Reshaping a nanobody against a DUF2442 domain-containing protein

Our target is a DUF2442 domain-containing protein from Campylobacterales, possibly just one domain of it: MNTLKSRELIQSVGFGNDKMYIEFNNNRVLTVPYSYTKKLANASLNDLKDYRLIANGMGIHFEKIDEDISIDGIIRDFGNETKRINISVSTSFLDLADQYAKEHNMSHSALLQKATMEYINLGRAKALK

Our starting binder is a nanobody of 125 residues: QVQLQESGGGLVQAGGSLRLSCAASGRTSSLQGAGWFRQAPGKEREFVATIRLSDGSTYYTDSVKGRFTISRDNAKNTVYLQMNSLKPDDTAVYYCAAINIYFRPLRNENLPNYWGQGTQVTVSS

The site we'll look at is mostly beta strand: target residues Q11 through G16, along with Y21, E23, N27, V29 and Y51. Beside them, N17 and D50 lie in loops and K49 in a helix. Numbering runs sequentially along each chain, with no antibody scheme applied.

Nothing here is measured in a lab: the structures and the verdict on every change are computed. In each round, a script makes substitutions in the template, meaning the best design so far, and we compare the two. Every substitution is in the nanobody.

Round 1. We begin with R104G+N110Q, both in CDR3. The starting design has no reliable placement on the target, so I can't say what either old residue touches. Probably, R104G+N110Q leaves the binder binding the target less tightly. The variant can't be placed reliably either, so no contacts explain the drop, and we keep the template.

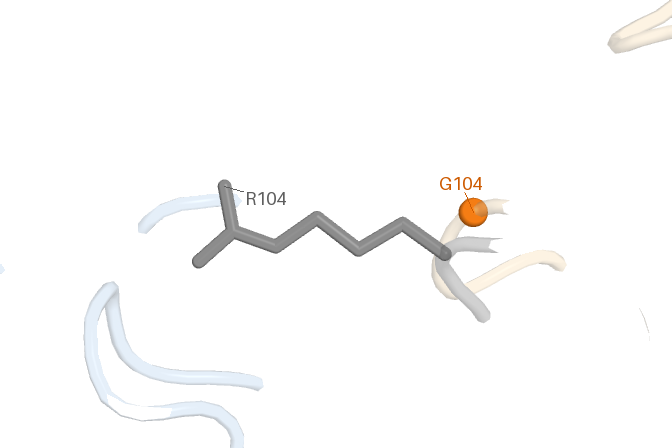
R104G, with the old binder laid onto the new pose and no target residue near enough to draw; in close-ups the old side chain is gray, the new one orange and target residues blue. Dashes in these pictures mark polar contacts in a single prediction; the description keeps to bonds found in a majority of the models.

Round 2. Next is N100Y+F103S, again at CDR3 positions with no known partners. With this pair, the binder likely ranks below the template. One position gains an aromatic ring and the other loses one, but the docking remains uncertain and I can't separate their effects. Neither is kept.

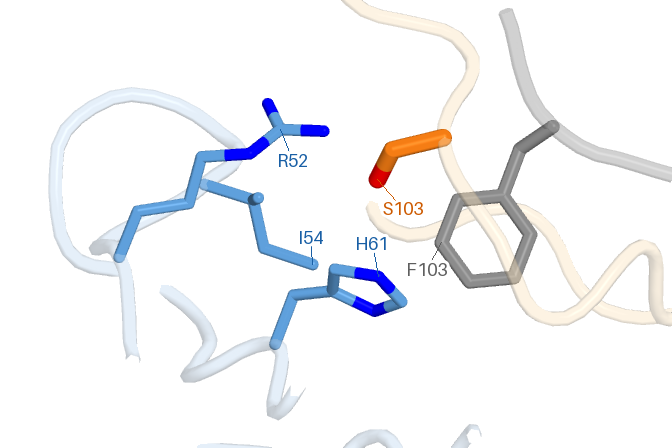
F103S, with the old binder laid onto the new pose, near target R52, I54 and H61.

Round 3. Now we take F103M alone, replacing the same unplaced phenylalanine. F103M is predicted to be favorable for binding, and it enters the template. A definite interface appears, with M103 lying across target S12, V13, G14 and E23. Glycine has no side chain, so G14 leaves room on the face of the strand. My inference is that flexible methionine settles there better than a rigid ring, while covering surface that serine could not.

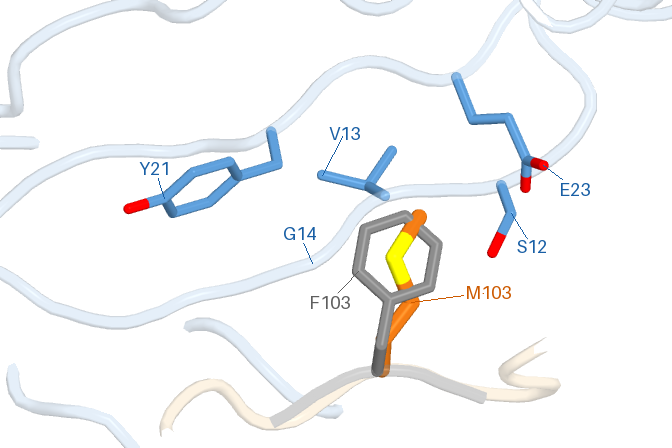
F103M beside target S12, V13, G14, Y21 and E23.

Round 4. Next door, we try Y102W. The binder's Y102 makes a backbone-to-backbone hydrogen bond with target F15 and rests against K49. The model suggests that Y102W leaves affinity for the target far lower than before. The binder no longer docks convincingly. Perhaps the larger ring is hard to accommodate in this setting, though without a dependable structure that is a guess. The template keeps its tyrosine.

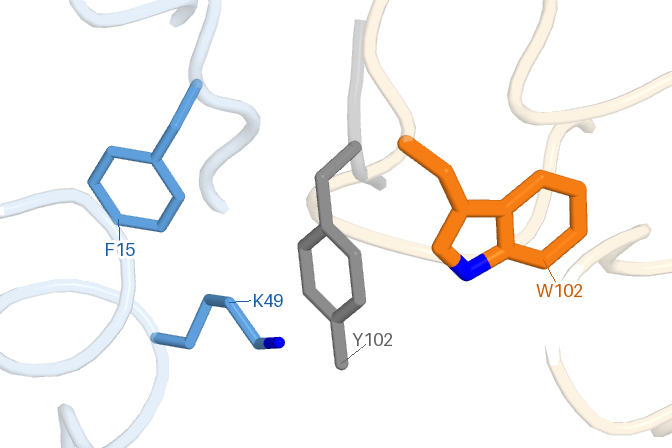
Y102W, with the variant laid onto the earlier design's pose, beside target F15 and K49.

Round 5. Here we have S54D+N100T+Y102W. The binder's S54, in CDR2, has no regular partner; its N100 hydrogen-bonds to target N17, and its Y102 still meets F15 and K49. When these three are introduced, the predicted complex is tighter, and all are carried forward. D54 forms a salt bridge with target K49. W102 keeps the backbone bond and now leans on both F15 and K49, while T100 only grazes N17 and the binder's L111 leaves target Y21. Notice that the same tryptophan fared badly alone, so its effect depends on its companions. The aspartate may hold the lysine where the ring can lie against it, but we haven't separated S54D from N100T.

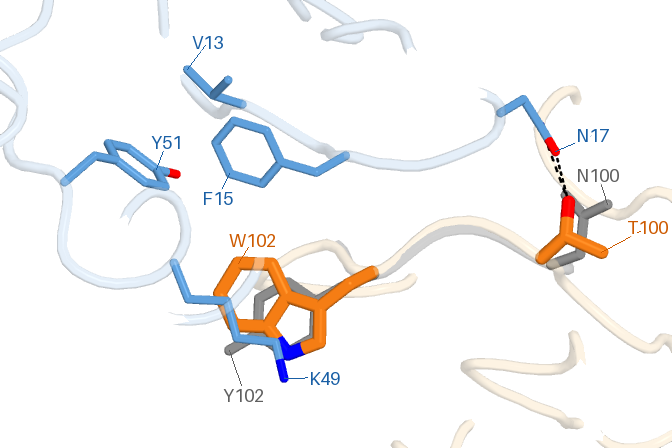
Y102W and N100T, with target V13, F15, N17, K49 and Y51.

Round 6. We move along CDR3 to P112F, where the proline makes no lasting contact with the target. If I had to sum up the prediction for P112F in a word, it'd be better. It joins the template, yet F112 makes no lasting contact either. Removing proline's backbone constraint might help the loop settle, but the contacts don't explain the gain.

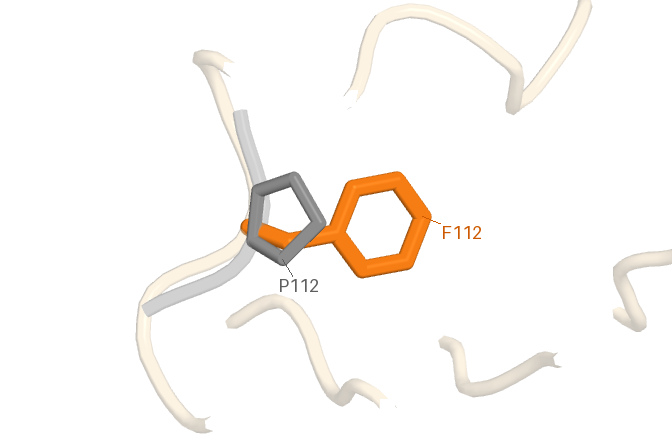
P112F, with the old binder laid onto the new pose and no target residue near enough to draw.

Round 7. Consider T100S+R104L+N108S. The binder's T100 brushes target N17, and its N108 touches and hydrogen-bonds to E23. R104 bonds to target S12 through its own backbone, while its side chain lies against Y51 and bonds to that residue's backbone. Probably, this combination leaves the binder binding much less tightly. The pose shifts: S100 loses N17, S108 still bonds to E23, and L104 stays against Y51, using its backbone to bond to V13 and Y51. The binder's P105 and L111 pick up target S12 and Y21, but M103 loses V13. Leucine can't donate arginine's side-chain hydrogen bonds, which may matter, though any of the three could contribute. We keep none.

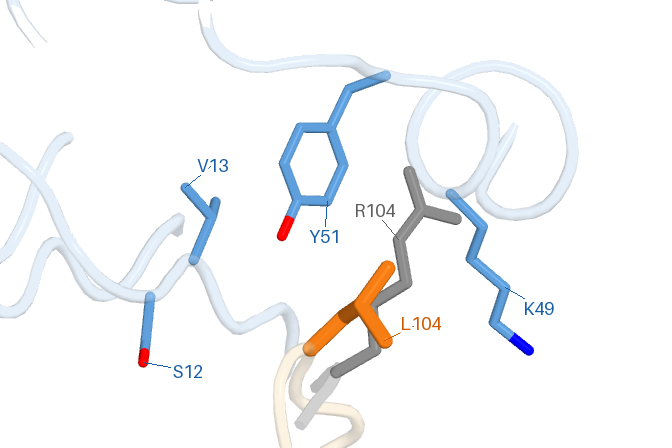
R104L among target S12, V13, K49 and Y51.

Round 8. Now take I101L+M103S. The binder's I101 sits against target F15, G16 and Y21, and M103 covers S12 through G14 and E23. With these substitutions, the binder likely ranks far below the template, which stands. No trustworthy docking remains. Serine removes most of methionine's reach, and leucine moves the side-chain branch away from the backbone; either could spoil the fit against the strand.

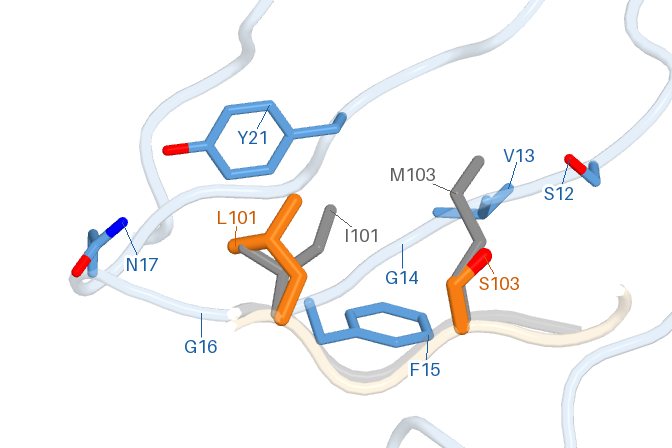
I101L and M103S, with target S12 through N17 and Y21.

Round 9. We visit CDR1 for G33A, at a glycine with no consistent target contact. G33A is expected to be unfavorable for binding, and we leave it behind. A33 finds no partner, but the binder's R104 loses both its hydrogen bond and its close contact with target Y51. So the effect looks indirect: perhaps the added methyl group nudges CDR3.

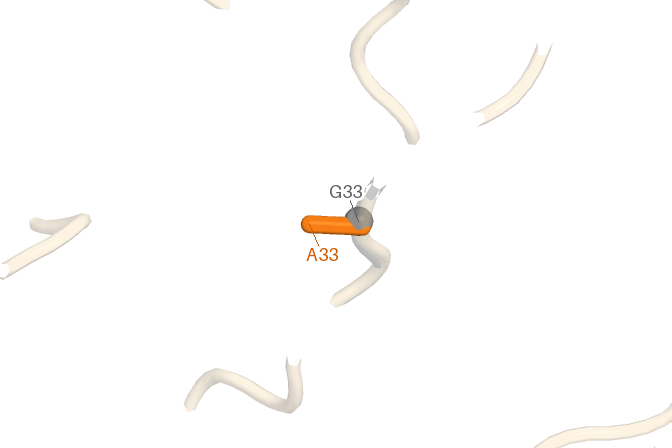
G33A, with the old binder laid onto the new pose and no target residue near enough to draw.

Round 10. Back in CDR3, we try W102E+L111V. The binder's W102 bonds to the backbone of target F15 and touches F15 and K49, while L111 touches V29. The model suggests that this pair leaves affinity far lower than before, so the template is unchanged. E102 keeps the backbone bond and the K49 contact but no longer lies against F15. V111 still reaches V29, and the binder's N108 gains a bond to the backbone of target N27. However, D54 loses its salt bridge and R104 lets go of Y51. I suspect the missing ring and a second acid near the lysine, although the valine may share the blame.

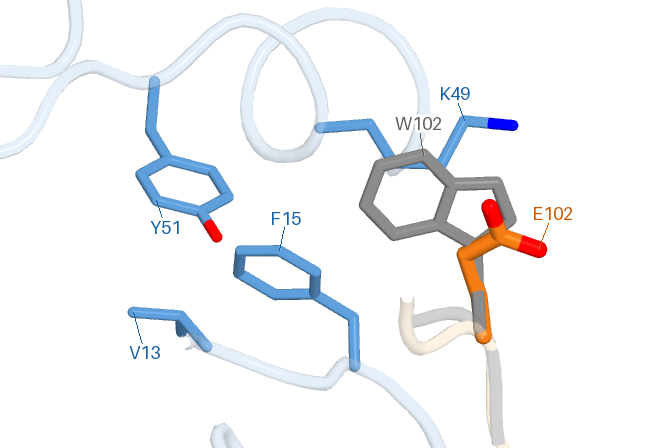
W102E beside target V13, F15, K49 and Y51.

Round 11. Next is L53S+N110T, in CDR2 and CDR3 respectively; neither old residue holds a contact with the target. When the pair is introduced, the modelled complex is tighter, and it becomes our template. S53 stays clear of the target, and T110 just skims target V29. That is too little to explain the gain, or to tell us which substitution supplies it.

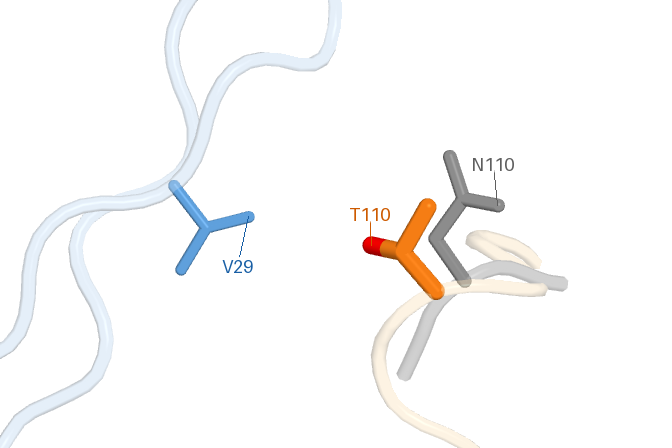
N110T near target V29.

Round 12. Here is T100Y by itself, replacing the threonine that lightly touches target N17. In a word, the forecast for T100Y is worse, and threonine stays. Y100 makes no stable contact. The binder's R104 gains a bond from its backbone to target Y51, but I101 comes off F15. A bulky ring here may disturb how its neighbor sits on the strand.

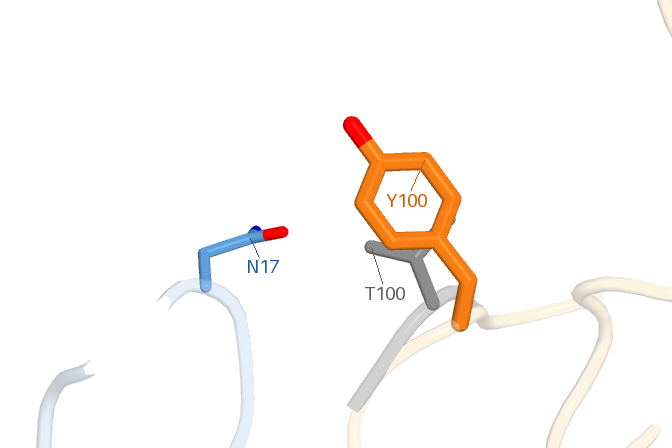
T100Y near target N17.

Round 13. Now we try I101T+R104L. The binder's I101 contacts target F15, G16 and Y21. R104 lies along Y51, bonds to the backbones of K49 and Y51, and offers its own backbone to S12. Probably, I101T+R104L leaves the binder holding the target much less tightly. The pose moves, putting T101 against G14, F15 and Y21 and leaving L104 only the S12 bond. The binder's M103 and L111 gain target Y21, but M103 loses E23 and the D54 salt bridge breaks. A hydroxyl in a greasy spot and the loss of arginine's bonds are both plausible costs. Both substitutions are dropped.

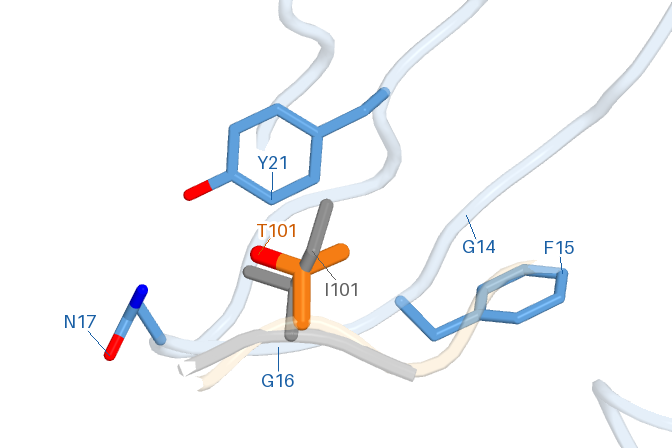
I101T with target G14, F15, G16, N17 and Y21.

Round 14. We come to I99S+I101V+P105R. The binder's I99 has no regular partner, I101 still meets target F15, G16 and Y21, and P105 grazes S12. With this set, the binder likely ranks above the template, and we adopt all three. The pose shifts, with V101 against target G14 and Y21, while S99 and R105 make no lasting contacts. The binder's L111 gains Y21, and R104 gives up its S12 bond. Valine keeps isoleucine's branch near the backbone and, unlike threonine, is entirely nonpolar. That may suit this surface, but the credit belongs to the set.

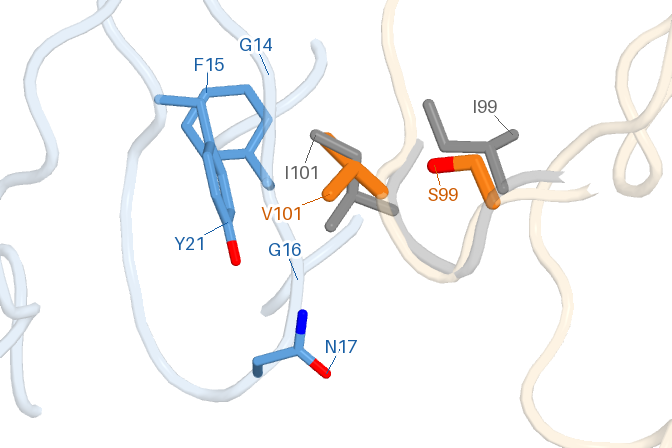
I101V and I99S, with target G14, F15, G16, N17 and Y21.

Round 15. Take T100F+W102Y+R104L. In this template, T100 hydrogen-bonds to target N17, W102 holds F15 and K49, and R104 touches Y51 and bonds to the K49 and Y51 backbones. The combination is computed to be strongly unfavorable for binding, and it isn't kept. F100 touches G16 and N17 without the hydrogen bond. Y102 retains the backbone bond and K49 but no longer rests on F15, and L104 has no regular partner. Each position gives something up, so the losses may well add together.

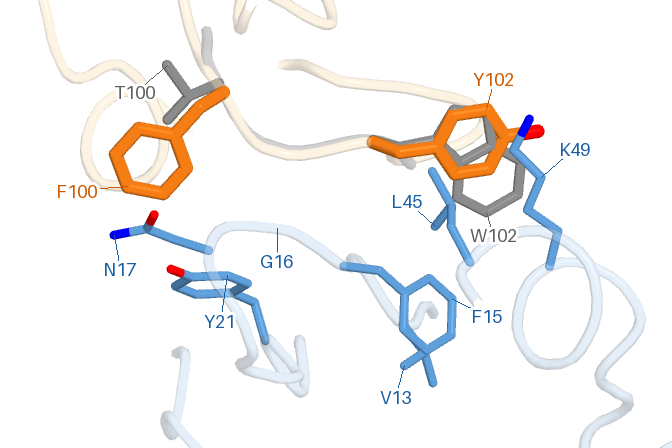
W102Y and T100F, with target V13, F15, G16, N17, Y21, L45 and K49.

Round 16. Here we change three neighbors, W102E+M103Q+R104V. In order, the old residues engage target F15 and K49; S12 through G14 and E23; and K49 and Y51. The model suggests that this leaves affinity far lower than before, so we keep the template. E102 retains the F15 backbone bond and forms a salt bridge with K49, while D54 loses its own. Q103 moves over to F15 and K49, and V104 occupies methionine's former patch, as though the loop had slipped by a residue. The binder's V101 gains target F15 and R105 bonds to Q11 and E23, but N108 loses its E23 bond. Evidently, new polar contacts need not make up for a rearranged core.

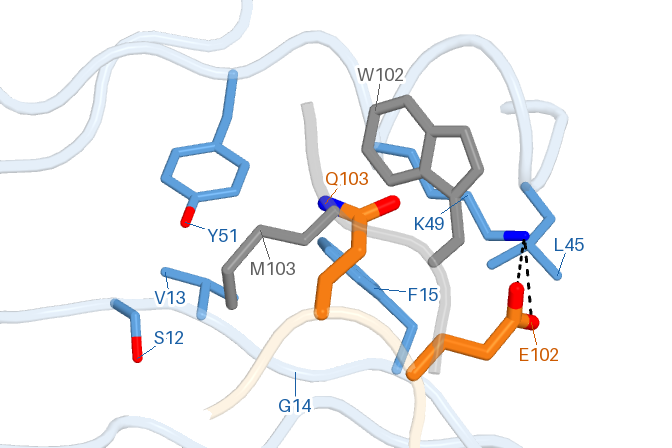
M103Q and W102E, with target S12, V13, G14, F15, L45, K49 and Y51.

The best design, then, comes from round 14 and carries S54D, L53S, I99S, N100T, I101V, Y102W, F103M, P105R, N110T and P112F. It is predicted to bind far better than the start, with a confidently modelled interface. Here is its sequence: QVQLQESGGGLVQAGGSLRLSCAASGRTSSLQGAGWFRQAPGKEREFVATIRSDDGSTYYTDSVKGRFTISRDNAKNTVYLQMNSLKPDDTAVYYCAASTVWMRRLRNETLFNYWGQGTQVTVSS

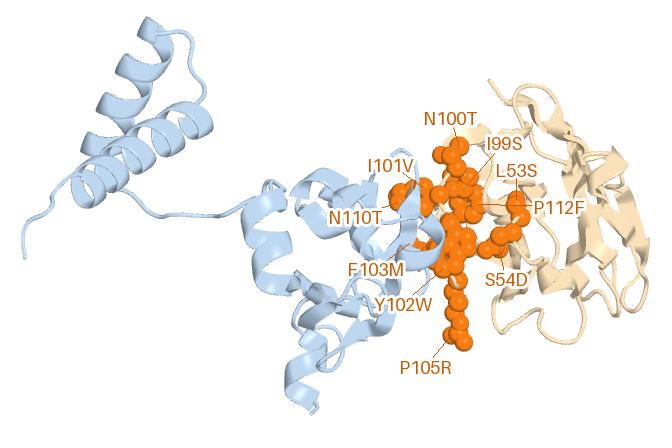
The whole final complex, with the target pale blue, the binder pale orange and side chains that differ from the start as orange spheres.

So what does this target want? The predictions favor a CDR3 laid along its S12 to G16 strand, with binder position 102 bonded backbone to backbone with target F15. At 101, they favor a branched, nonpolar residue, valine or isoleucine, against target Y21. At 103, they favor methionine over the space at G14, the one core choice supported by a gain on its own. At 102, they favor tryptophan against F15 and K49, but only in company: it succeeds when it arrives with T100 and with D54, the CDR2 acid that pairs with K49.

Around that core, the favored binder has R104 reaching the target's K49 and Y51 backbones, a small polar residue at 100 for N17, N108 bonding to E23 and N27, and L111 covering Y21 and V29. F112 and the S53 and T110 pair also help, for reasons the contacts don't reveal.

The predictions argue against alanine in place of the binder's G33 and against a bulky ring at 100. They also disfavor designs with glutamate at 102, a polar residue at 103 or no arginine at 104, although those changes always come with others and their separate costs remain uncertain.